Researcher: The target is the SET domain of human PRDM6, a putative histone-lysine N-methyltransferase: REVCLCTSTVPGLAYGICAAQRIQQGTWIGPFQGVLLPPEKVQAGAVRNTQHLWEIYDQDGTLQHFIDGGEPSKSSWMRYIRCARHCGEQNLTVVQYRSNIFYRACIDIPRGTELLVWYN

The starting binder is an antibody Fv: VH: QVQLVQSGAEVKKPGASVKVSCKASGYTFLRGIFHWVRQAPGQGLEWMGYIIPRYGTTKYAQNFQDRVTMTRDTSISTAYMELSRLRSDDTAVYYCARTVLFQTGGVFDYWGQGTTVTVSS VL: DIVMSQSPSSLSASVGDRVTITCKSSQSLYNSKRGKNYLAWYQQKPGKSPKLLIYWASKRASGVPDRFSGSGSGTDFTLTISSLQPEDFATYYCQQSYSGVTFGQGTKLEIK

This is the structural model for those sequences.
């Protein structure tokens, strides 16, 4: 209802996720669903695709675990939100809240606009 | 090679603000945590706080809570520390430092060169 | 906040000596979930940034000579230099990262 499948504005990609309705700046999208991985498993190289590998820190800045969105059947639709080609193009930011990953609108997103996040 | 390059020395009056930058190169800016640590002349190291550049999350040491702001600009791989309402006892070298290893939490294996801030009337 | 106390505040020693610096925390730094003590040691030479020597109380950082060793657990920790070299003239700091970050006051090591 807030999002829909669309033709991606990123060259070379067929589909992305677009706003089905205006998304107000500051709106939270999530939580990002994925597999909880302990740091040891990631450090041992068990994760092939790290594009959707999110660090979870506690309030003291200690790494607790990761959330891995690399397996499509075990992760949310949010993994299909495309990476912006540069940070000026993004309309979503990545935030951590209560040991979960959310995307948050960093500008007003008009209806029909593709959702783009800056991963790196 | 990993480098943290800080902005140049500053001379300020009491009551002013200073903003120190720390540019990361040769490493993924968004993995890990940036910390700020200062050192007054002839004194030890004092932790000021951190920012998690991927999420923008900050935590400040109690002594600085009402005067410090840490930010980052991911487009230029740069972290910032701004200290307001400067006093003469804020004269120090200010360092940025990184926590990089997944399991080392709070261990600073990369340090900037330091930025001297002098606060004098 | 966790208070870190180093001892001694300064010392003089000769090349070849075994040097021991101690660090005591006001509460345990042992994280049972990870099985690690969140204690690090740094070396700082005049006019330079600190350099990481030891983390997790006893793990030597990359490129650090094996004459540097760390030991201890809980609240009591020790940095040992087994055979002091002229380049080891510096100030040494312990640092906890169990809850926030605090440093010891430093130990200045002078070579005779």
């Amino acid at each position: 209802r807030e999002v829909c499948l669309c033709t991606s504005t990123v060259p070379g990609l067929a589909y992305g996720i677009c706003a089905a309705q205006r998304i107000q700046q500051g709106t939270w999208i999530g939580p990002f669903q994925g597999v909880l991985l302990p740091p040891e498993k990631v450090q041992a190289g068990a994760v092939r695709n790290t594009q959707h590998l999110w660090e979870i820190y506690d309030q003291d800045g200690t790494l607790q675990h990761f959330i891995d969105g690399g397996e499509p059947s075990k992760s949310s639709w949010m993994r299909y939100i495309r990476c912006a080609r540069h940070c000026g193009e993004q309309n979503l930011t990545v935030v951590q809240y209560r040991s979960n990953i959310f995307y948050r609108a960093c500008i007003d997103i008009p209806r029909g606009t593709e959702l783009l996040v800056w991963y790196n | 090679q990993v480098q943290l390059v800080q902005s140049g020395a500053e001379v300020k009056k009491p009551g002013a603000s200073v903003k120190v930058s720390c540019k990361a190169s040769g490493y993924t800016f968004l993995r890990g945590i940036f910390h700020w640590v200062r050192q007054a002349p002839g004194q030890g190291l004092e932790w000021m706080g951190y920012i998690i550049p991927r999420y923008g999350t900050t935590k400040y040491a109690q002594n600085f809570q009402d005067r410090v702001t840490m930010t980052r600009d991911t487009s230029i791989s740069t972290a910032y520390m701004e200290l307001s309402r400067l006093r003469s006892d804020d004269t120090a070298v200010y360092y940025c430092a990184r926590t990089v290893l997944f399991q080392t939490g709070g261990v600073f294996d990369y340090w900037g060169q330091g930025t001297t801030v002098t606060v004098s009337s | 906040d966790i208070v870190m106390s180093q001892s001694p505040s300064s010392l003089s020693a000769s090349v070849g000596d075994r040097v021991t610096i101690t660090c005591k925390s006001s509460q345990s730094l042992y994280n049972s979930k990870r099985g690690k003590n969140y204690l690090a040691w740094y070396q700082q030479k005049p006019g330079k940034s600190p350099k990481l020597l030891i983390y997790w109380a006893s793990k030597r950082a990359s490129g650090v000579p094996d004459r540097f060793s760390g030991s201890g657990s809980g609240t009591d920790f020790t940095l040992t230099i087994s055979s002091l070299q002229p380049e080891d003239f510096a100030t040494y700091y312990c640092q906890q990262s169990y809850s926030g970050v605090t440093f010891g006051q430093g130990t200045k090591l002078e070579i005779k």

Where do they meet?

Modeller: Numbering each chain sequentially, the site spans target strands carrying E55, Y57, F66 and V94, a loop around D60, a helix around V42, and the tail at Y119. All the structures are predictions, and every change in binding is computed from them rather than measured.

Researcher: What does heavy R31K do, in CDR-H1?

Modeller: The arginine forms a salt bridge with target E55 and hydrogen bonds to the backbone of target T50 and L53. Computed binding goes down, so the start remains the running best. Lysine keeps only the salt bridge, suggesting that charge alone cannot replace arginine's broad set of hydrogen-bond donors.

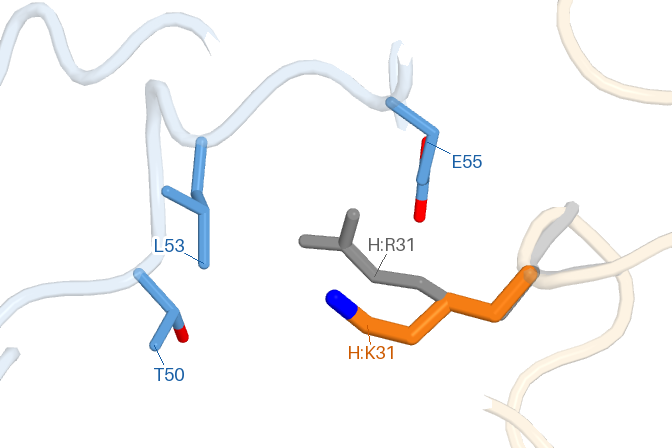
Heavy R31K is shown with the old side chain gray, the new one orange, and target T50, L53 and E55 blue. Throughout, dashed lines are the polar contacts of just the one model drawn; only those that persist from model to model count as bonds in the text.

Researcher: And heavy I33W, in the same loop?

Modeller: The isoleucine rests against target Y57 and G61. This swap is predicted to be strongly deleterious. The mutant has no reliable docked arrangement to inspect, but tryptophan is plausibly too bulky here.

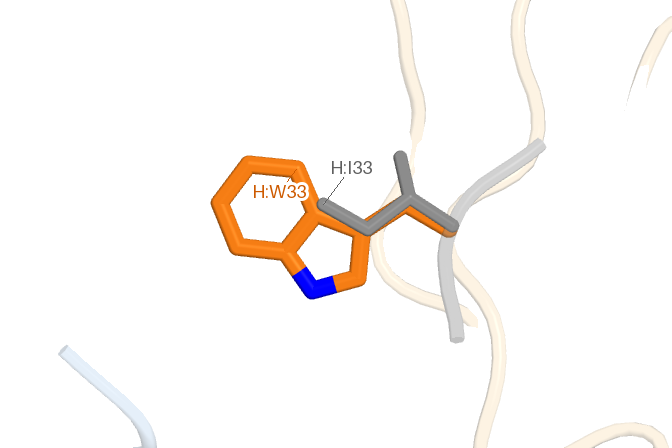
Heavy I33W is shown with the old binder laid onto the new pose and no target residue near enough to draw.

Researcher: What about heavy I33V + heavy G106K?

Modeller: Heavy I33 touches target Y57 and G61, while G106, in CDR-H3, has no lasting contact. The pair is predicted to boost binding and becomes the running best. Valine stays against target Y57, and lysine lies along target D60, hydrogen bonding to its backbone. A positive side chain should suit that acidic loop, though the effects of the swaps cannot be separated.

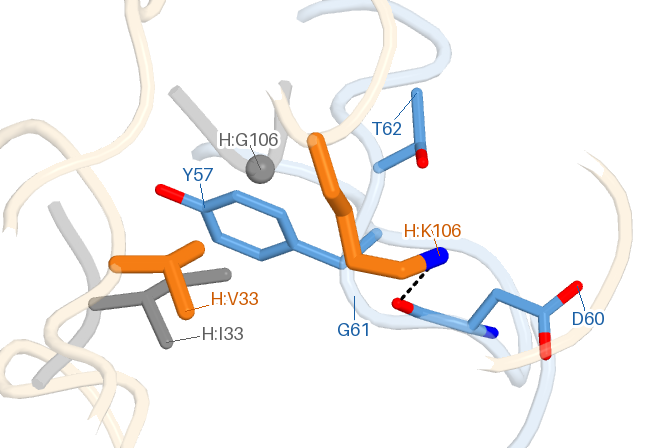
Heavy I33V + heavy G106K appear with target Y57, D60, G61 and T62.

Researcher: How does heavy Y55F + light K59T fare?

Modeller: Heavy Y55, in CDR-H2, nestles among target Y57, V94, Q96 and I101 and hydrogen bonds to the target E55 backbone. Light K59, in CDR-L2, makes no persistent contact. The mutant is predicted to be neutral and is not kept. Phenylalanine loses the bond but retains the packing and adds target V95, which may compensate. The threonine also stays uninvolved.

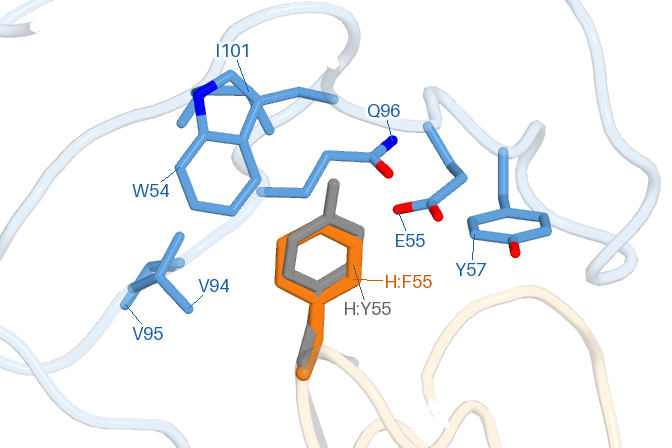
Heavy Y55F is drawn with target W54, E55, Y57, V94, V95, Q96 and I101.

Researcher: And heavy R54K + heavy Y55I?

Modeller: Heavy R54 forms a salt bridge with target E55 and contacts target W54 and Y119, while the neighbouring tyrosine covers the patch around target V94. Computed binding goes down sharply. No dependable pose emerges. Losing both the guanidinium group and the aromatic ring may undo the fit of CDR-H2, but neither swap can be blamed alone.

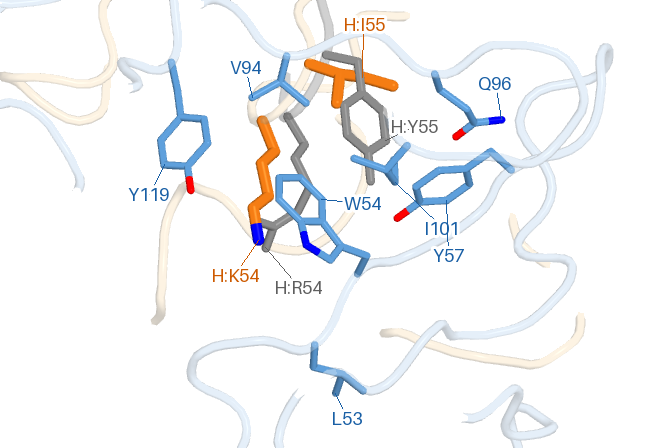
Heavy R54K + heavy Y55I appear with target L53, W54, Y57, V94, Q96, I101 and Y119.

Researcher: What does heavy Y55F do by itself?

Modeller: The tyrosine covers that same patch and bonds to the target E55 backbone. Computed binding holds level, and tyrosine stays. Phenylalanine again loses the bond and picks up target V95, so the ring seems sufficient in this background.

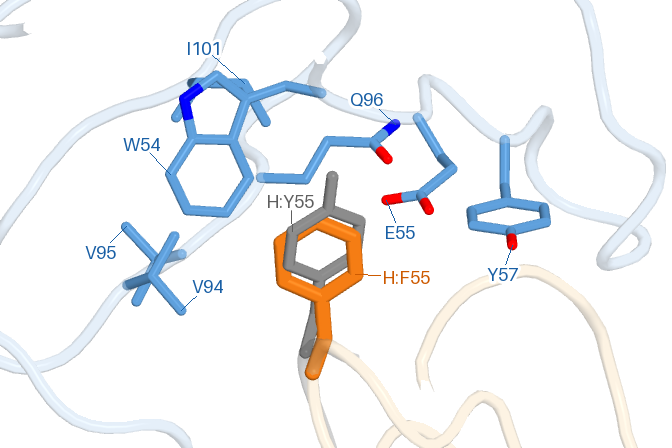
Heavy Y55F is shown among target W54, E55, Y57, V94, V95, Q96 and I101.

Researcher: What about heavy G32M, in CDR-H1?

Modeller: The glycine's backbone hydrogen bonds to target Y57. The swap is predicted to be neutral and is left behind. Methionine only grazes that residue and the bond disappears, perhaps offset by gains elsewhere, including a bond from heavy K106 to target T62.

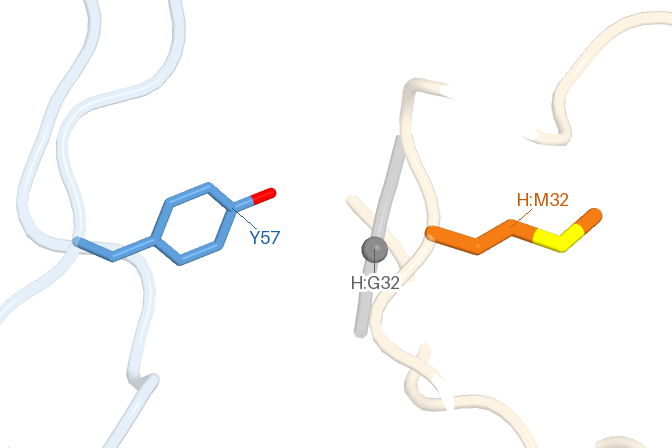
Heavy G32M is drawn beside target Y57.

Researcher: And heavy L30Y, nearby?

Modeller: The leucine leans on target Y119. Computed binding goes up, and this mutant becomes the running best. Tyrosine itself hardly reaches Y119, so its own contacts do not explain the gain. It may help settle neighbouring loops, since heavy R31 and R54 gain bonds to the backbone of target T50 and L53, respectively.

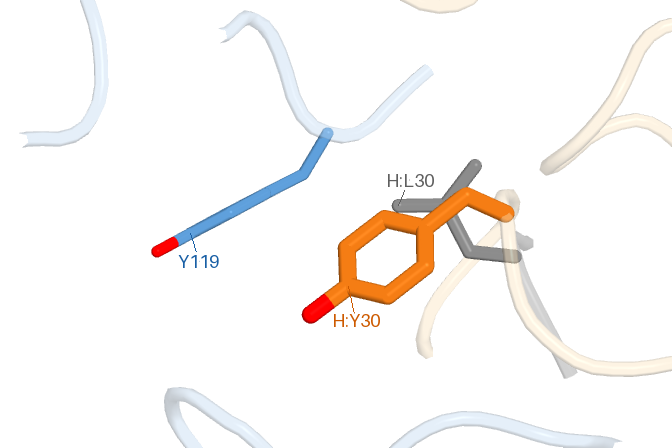
Heavy L30Y is shown with target Y119.

Researcher: What happens with heavy V33I + heavy K106G?

Modeller: The valine touches target Y57, and the lysine engages target D60 and T62. Restoring the starting residues is predicted to diminish binding, so valine and lysine stay. Isoleucine regains target G61, but glycine gives up the loop contacts, and heavy R31 loses its salt bridge with target E55. Those polar losses may outweigh the added packing.

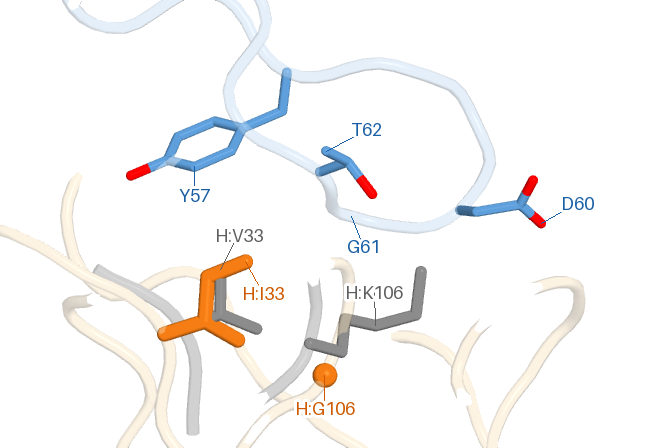
Heavy V33I + heavy K106G appear with target Y57, D60, G61 and T62.

Researcher: And heavy V33L?

Modeller: The valine's partner is target Y57. Computed binding is essentially unchanged, and the running best stands. Leucine touches both target Y57 and G61, so a modestly larger aliphatic residue apparently fits. That hints, without proving it, that heavy 106 matters more in the paired swaps.

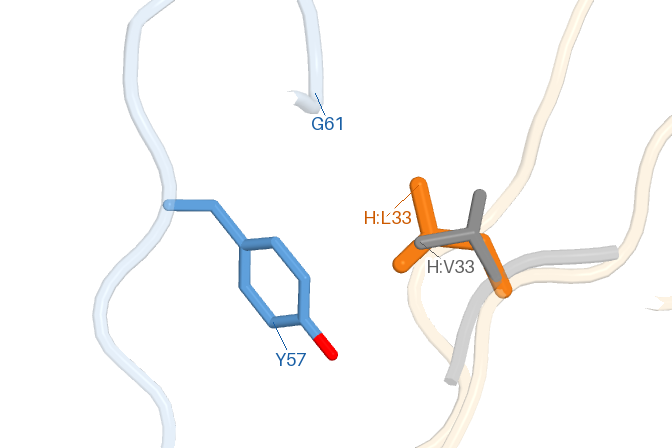
Heavy V33L is drawn with target Y57 and G61.

Researcher: How does heavy G32L fare?

Modeller: The glycine bonds through its backbone to target Y57. This swap is predicted to be deleterious, though with some doubt, and glycine stays. Leucine merely brushes Y57, while heavy F102 loses target F66 and heavy K106 loses target T62. Methionine also forfeits the backbone bond without a net cost, so leucine's branched shape may be what disturbs the fit.

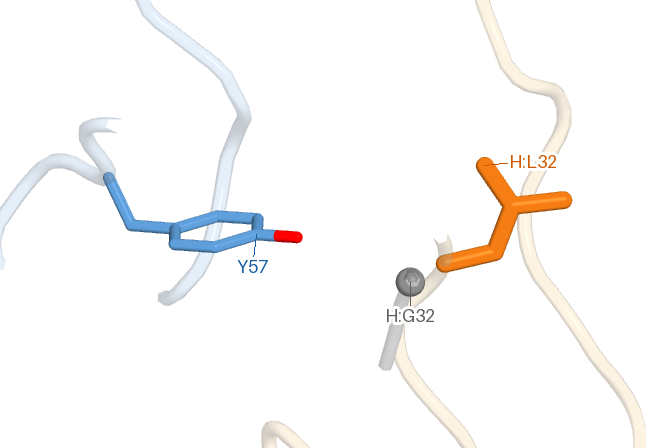
Heavy G32L is shown beside target Y57.

Researcher: What about heavy I52W, in CDR-H2?

Modeller: The isoleucine sits against target Y57. Tryptophan is predicted to diminish binding greatly. The mutant cannot be placed with confidence, but as at heavy 33, a large ring probably crowds the space around target Y57.

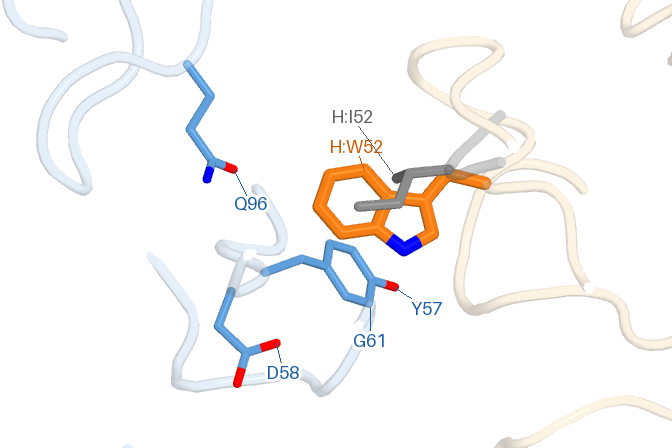
Heavy I52W appears with target Y57, D58, G61 and Q96.

Researcher: And heavy R54H + heavy K59H, in that loop?

Modeller: Heavy R54 pairs with target E55, touches target W54 and bonds to the target L53 backbone, while heavy K59 pairs with target D60. Computed binding goes down, and neither swap is kept. The pose shifts: heavy H54 lies against target W54 and E55, and heavy H59 has no stable partner. Histidine is mostly uncharged, so the lost salt bridges are a likely cause, with each swap's share unknown.

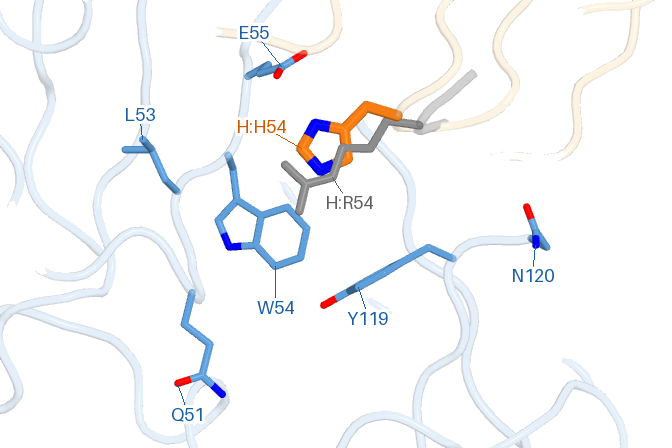
Heavy R54H is drawn with target Q51, L53, W54, E55, Y119 and N120.

Researcher: What does heavy F102Y do, in CDR-H3?

Modeller: The phenylalanine lies across target V42, Q43 and F66. The swap is predicted to be beneficial and joins the running best. Tyrosine touches the same residues and shows no new hydrogen bond, so the contacts leave the gain unexplained. Its hydroxyl may suit a partly exposed edge of this patch.

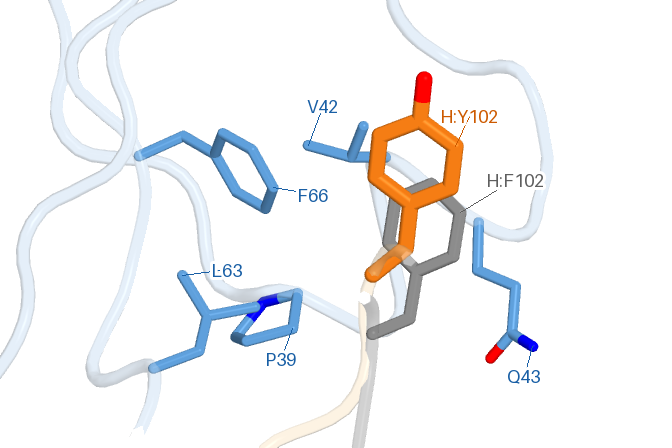
Heavy F102Y is shown with target P39, V42, Q43, L63 and F66.

Researcher: And heavy R31S + heavy T104M?

Modeller: Heavy R31 holds target E55 and the backbone of target T50 and L53, while T104, in CDR-H3, touches target P39. Computed binding probably goes down, so the pair is set aside. Serine hydrogen bonds to target E55, methionine finds no consistent contact, and heavy Y102 leaves target V42 and Q43. Losing arginine's reach would fit the lysine result, but either swap could contribute.

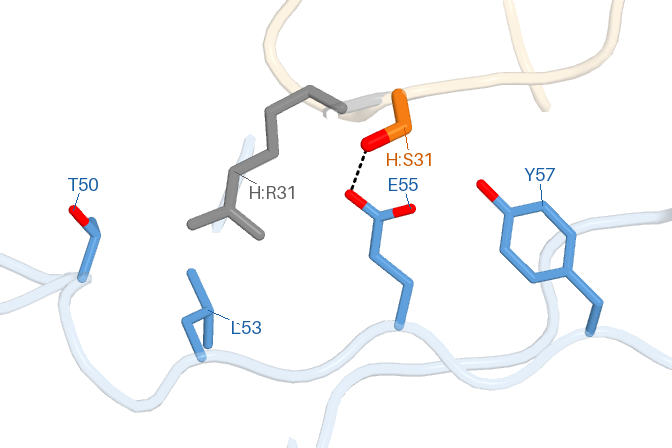
Heavy R31S appears with target T50, L53, E55 and Y57.

Researcher: What does heavy Y55F do on the current running best?

Modeller: Here the tyrosine contacts target W54, E55, Y57, V94, Q96 and I101, and bonds to the E55 backbone. This time the swap is predicted to diminish binding, so tyrosine stays. Phenylalanine loses the bond and the packing against target W54 and E55, and heavy K106 loses a salt bridge with target D60. Given the earlier neutral results, the hydroxyl's value seems to depend on the surrounding interface.

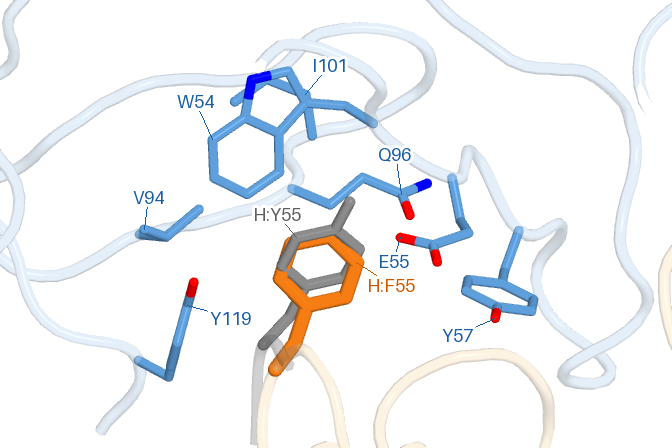
Heavy Y55F is drawn with target W54, E55, Y57, V94, Q96, I101 and Y119.

Researcher: And heavy T99D + light R34Y?

Modeller: Heavy T99, in CDR-H3, has no regular target partner, while light R34, in CDR-L1, bonds to the target Q64 backbone. The pair is predicted to be neutral and is not carried forward. Aspartate makes no lasting contact either, and tyrosine still hydrogen bonds to target Q64, which may be why little changes overall.

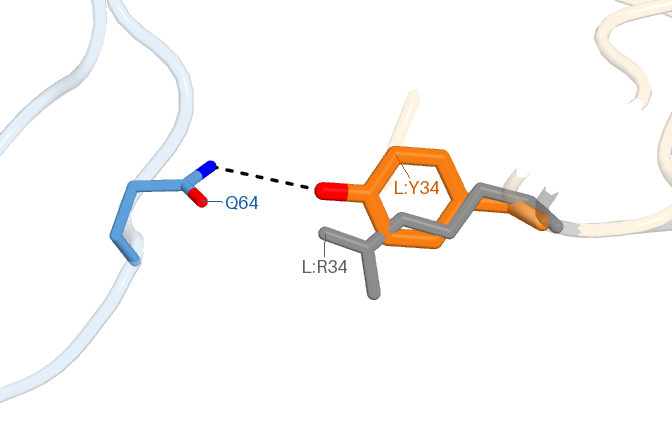
Light R34Y is shown with target Q64, with the old binder laid onto the new pose.

Researcher: Which design is best overall?

Modeller: It carries heavy L30Y + heavy I33V + heavy F102Y + heavy G106K. Its computed binding is far better than the start's, and its interface is predicted with confidence. Its sequence is: VH: QVQLVQSGAEVKKPGASVKVSCKASGYTFYRGVFHWVRQAPGQGLEWMGYIIPRYGTTKYAQNFQDRVTMTRDTSISTAYMELSRLRSDDTAVYYCARTVLYQTGKVFDYWGQGTTVTVSS VL: DIVMSQSPSSLSASVGDRVTITCKSSQSLYNSKRGKNYLAWYQQKPGKSPKLLIYWASKRASGVPDRFSGSGSGTDFTLTISSLQPEDFATYYCQQSYSGVTFGQGTKLEIK

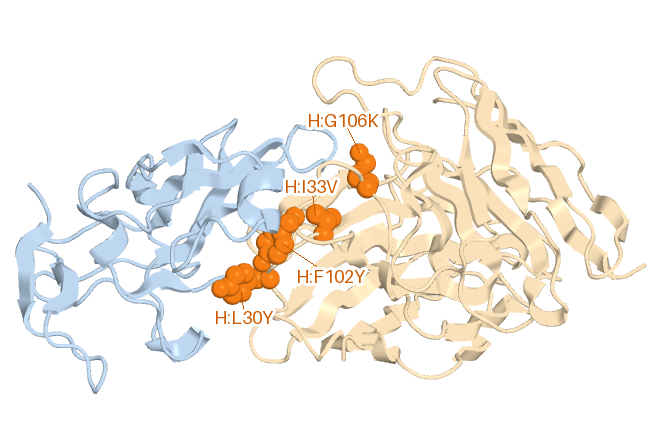
The whole final complex shows the target in pale blue, the binder in pale orange, and side chains that differ from the start as orange spheres.

Researcher: What does this target want from a binder?

Modeller: The predictions favor positive side chains facing its acidic residues: arginines at heavy 31 and 54, which pair with target E55 and also reach nearby backbone, and lysines at heavy 59 and 106 beside target D60. Of these, only heavy 31 is tested alone.

They also favor aromatic rings on the more hydrophobic patches. Heavy 55 covers target Y57, V94, Q96 and I101, where tyrosine matches or beats phenylalanine depending on the background. Tyrosine is preferred at heavy 102, against target V42, Q43 and F66, and at heavy 30, near target Y119. Around target Y57, smaller residues fit: glycine at heavy 32, valine or leucine at heavy 33, and isoleucine at heavy 52.

The predictions argue against tryptophan at heavy 33 or 52, lysine at heavy 31, and probably leucine at heavy 32. They also disfavor giving up heavy R54 together with either the ring at heavy 55 or the charge at heavy 59.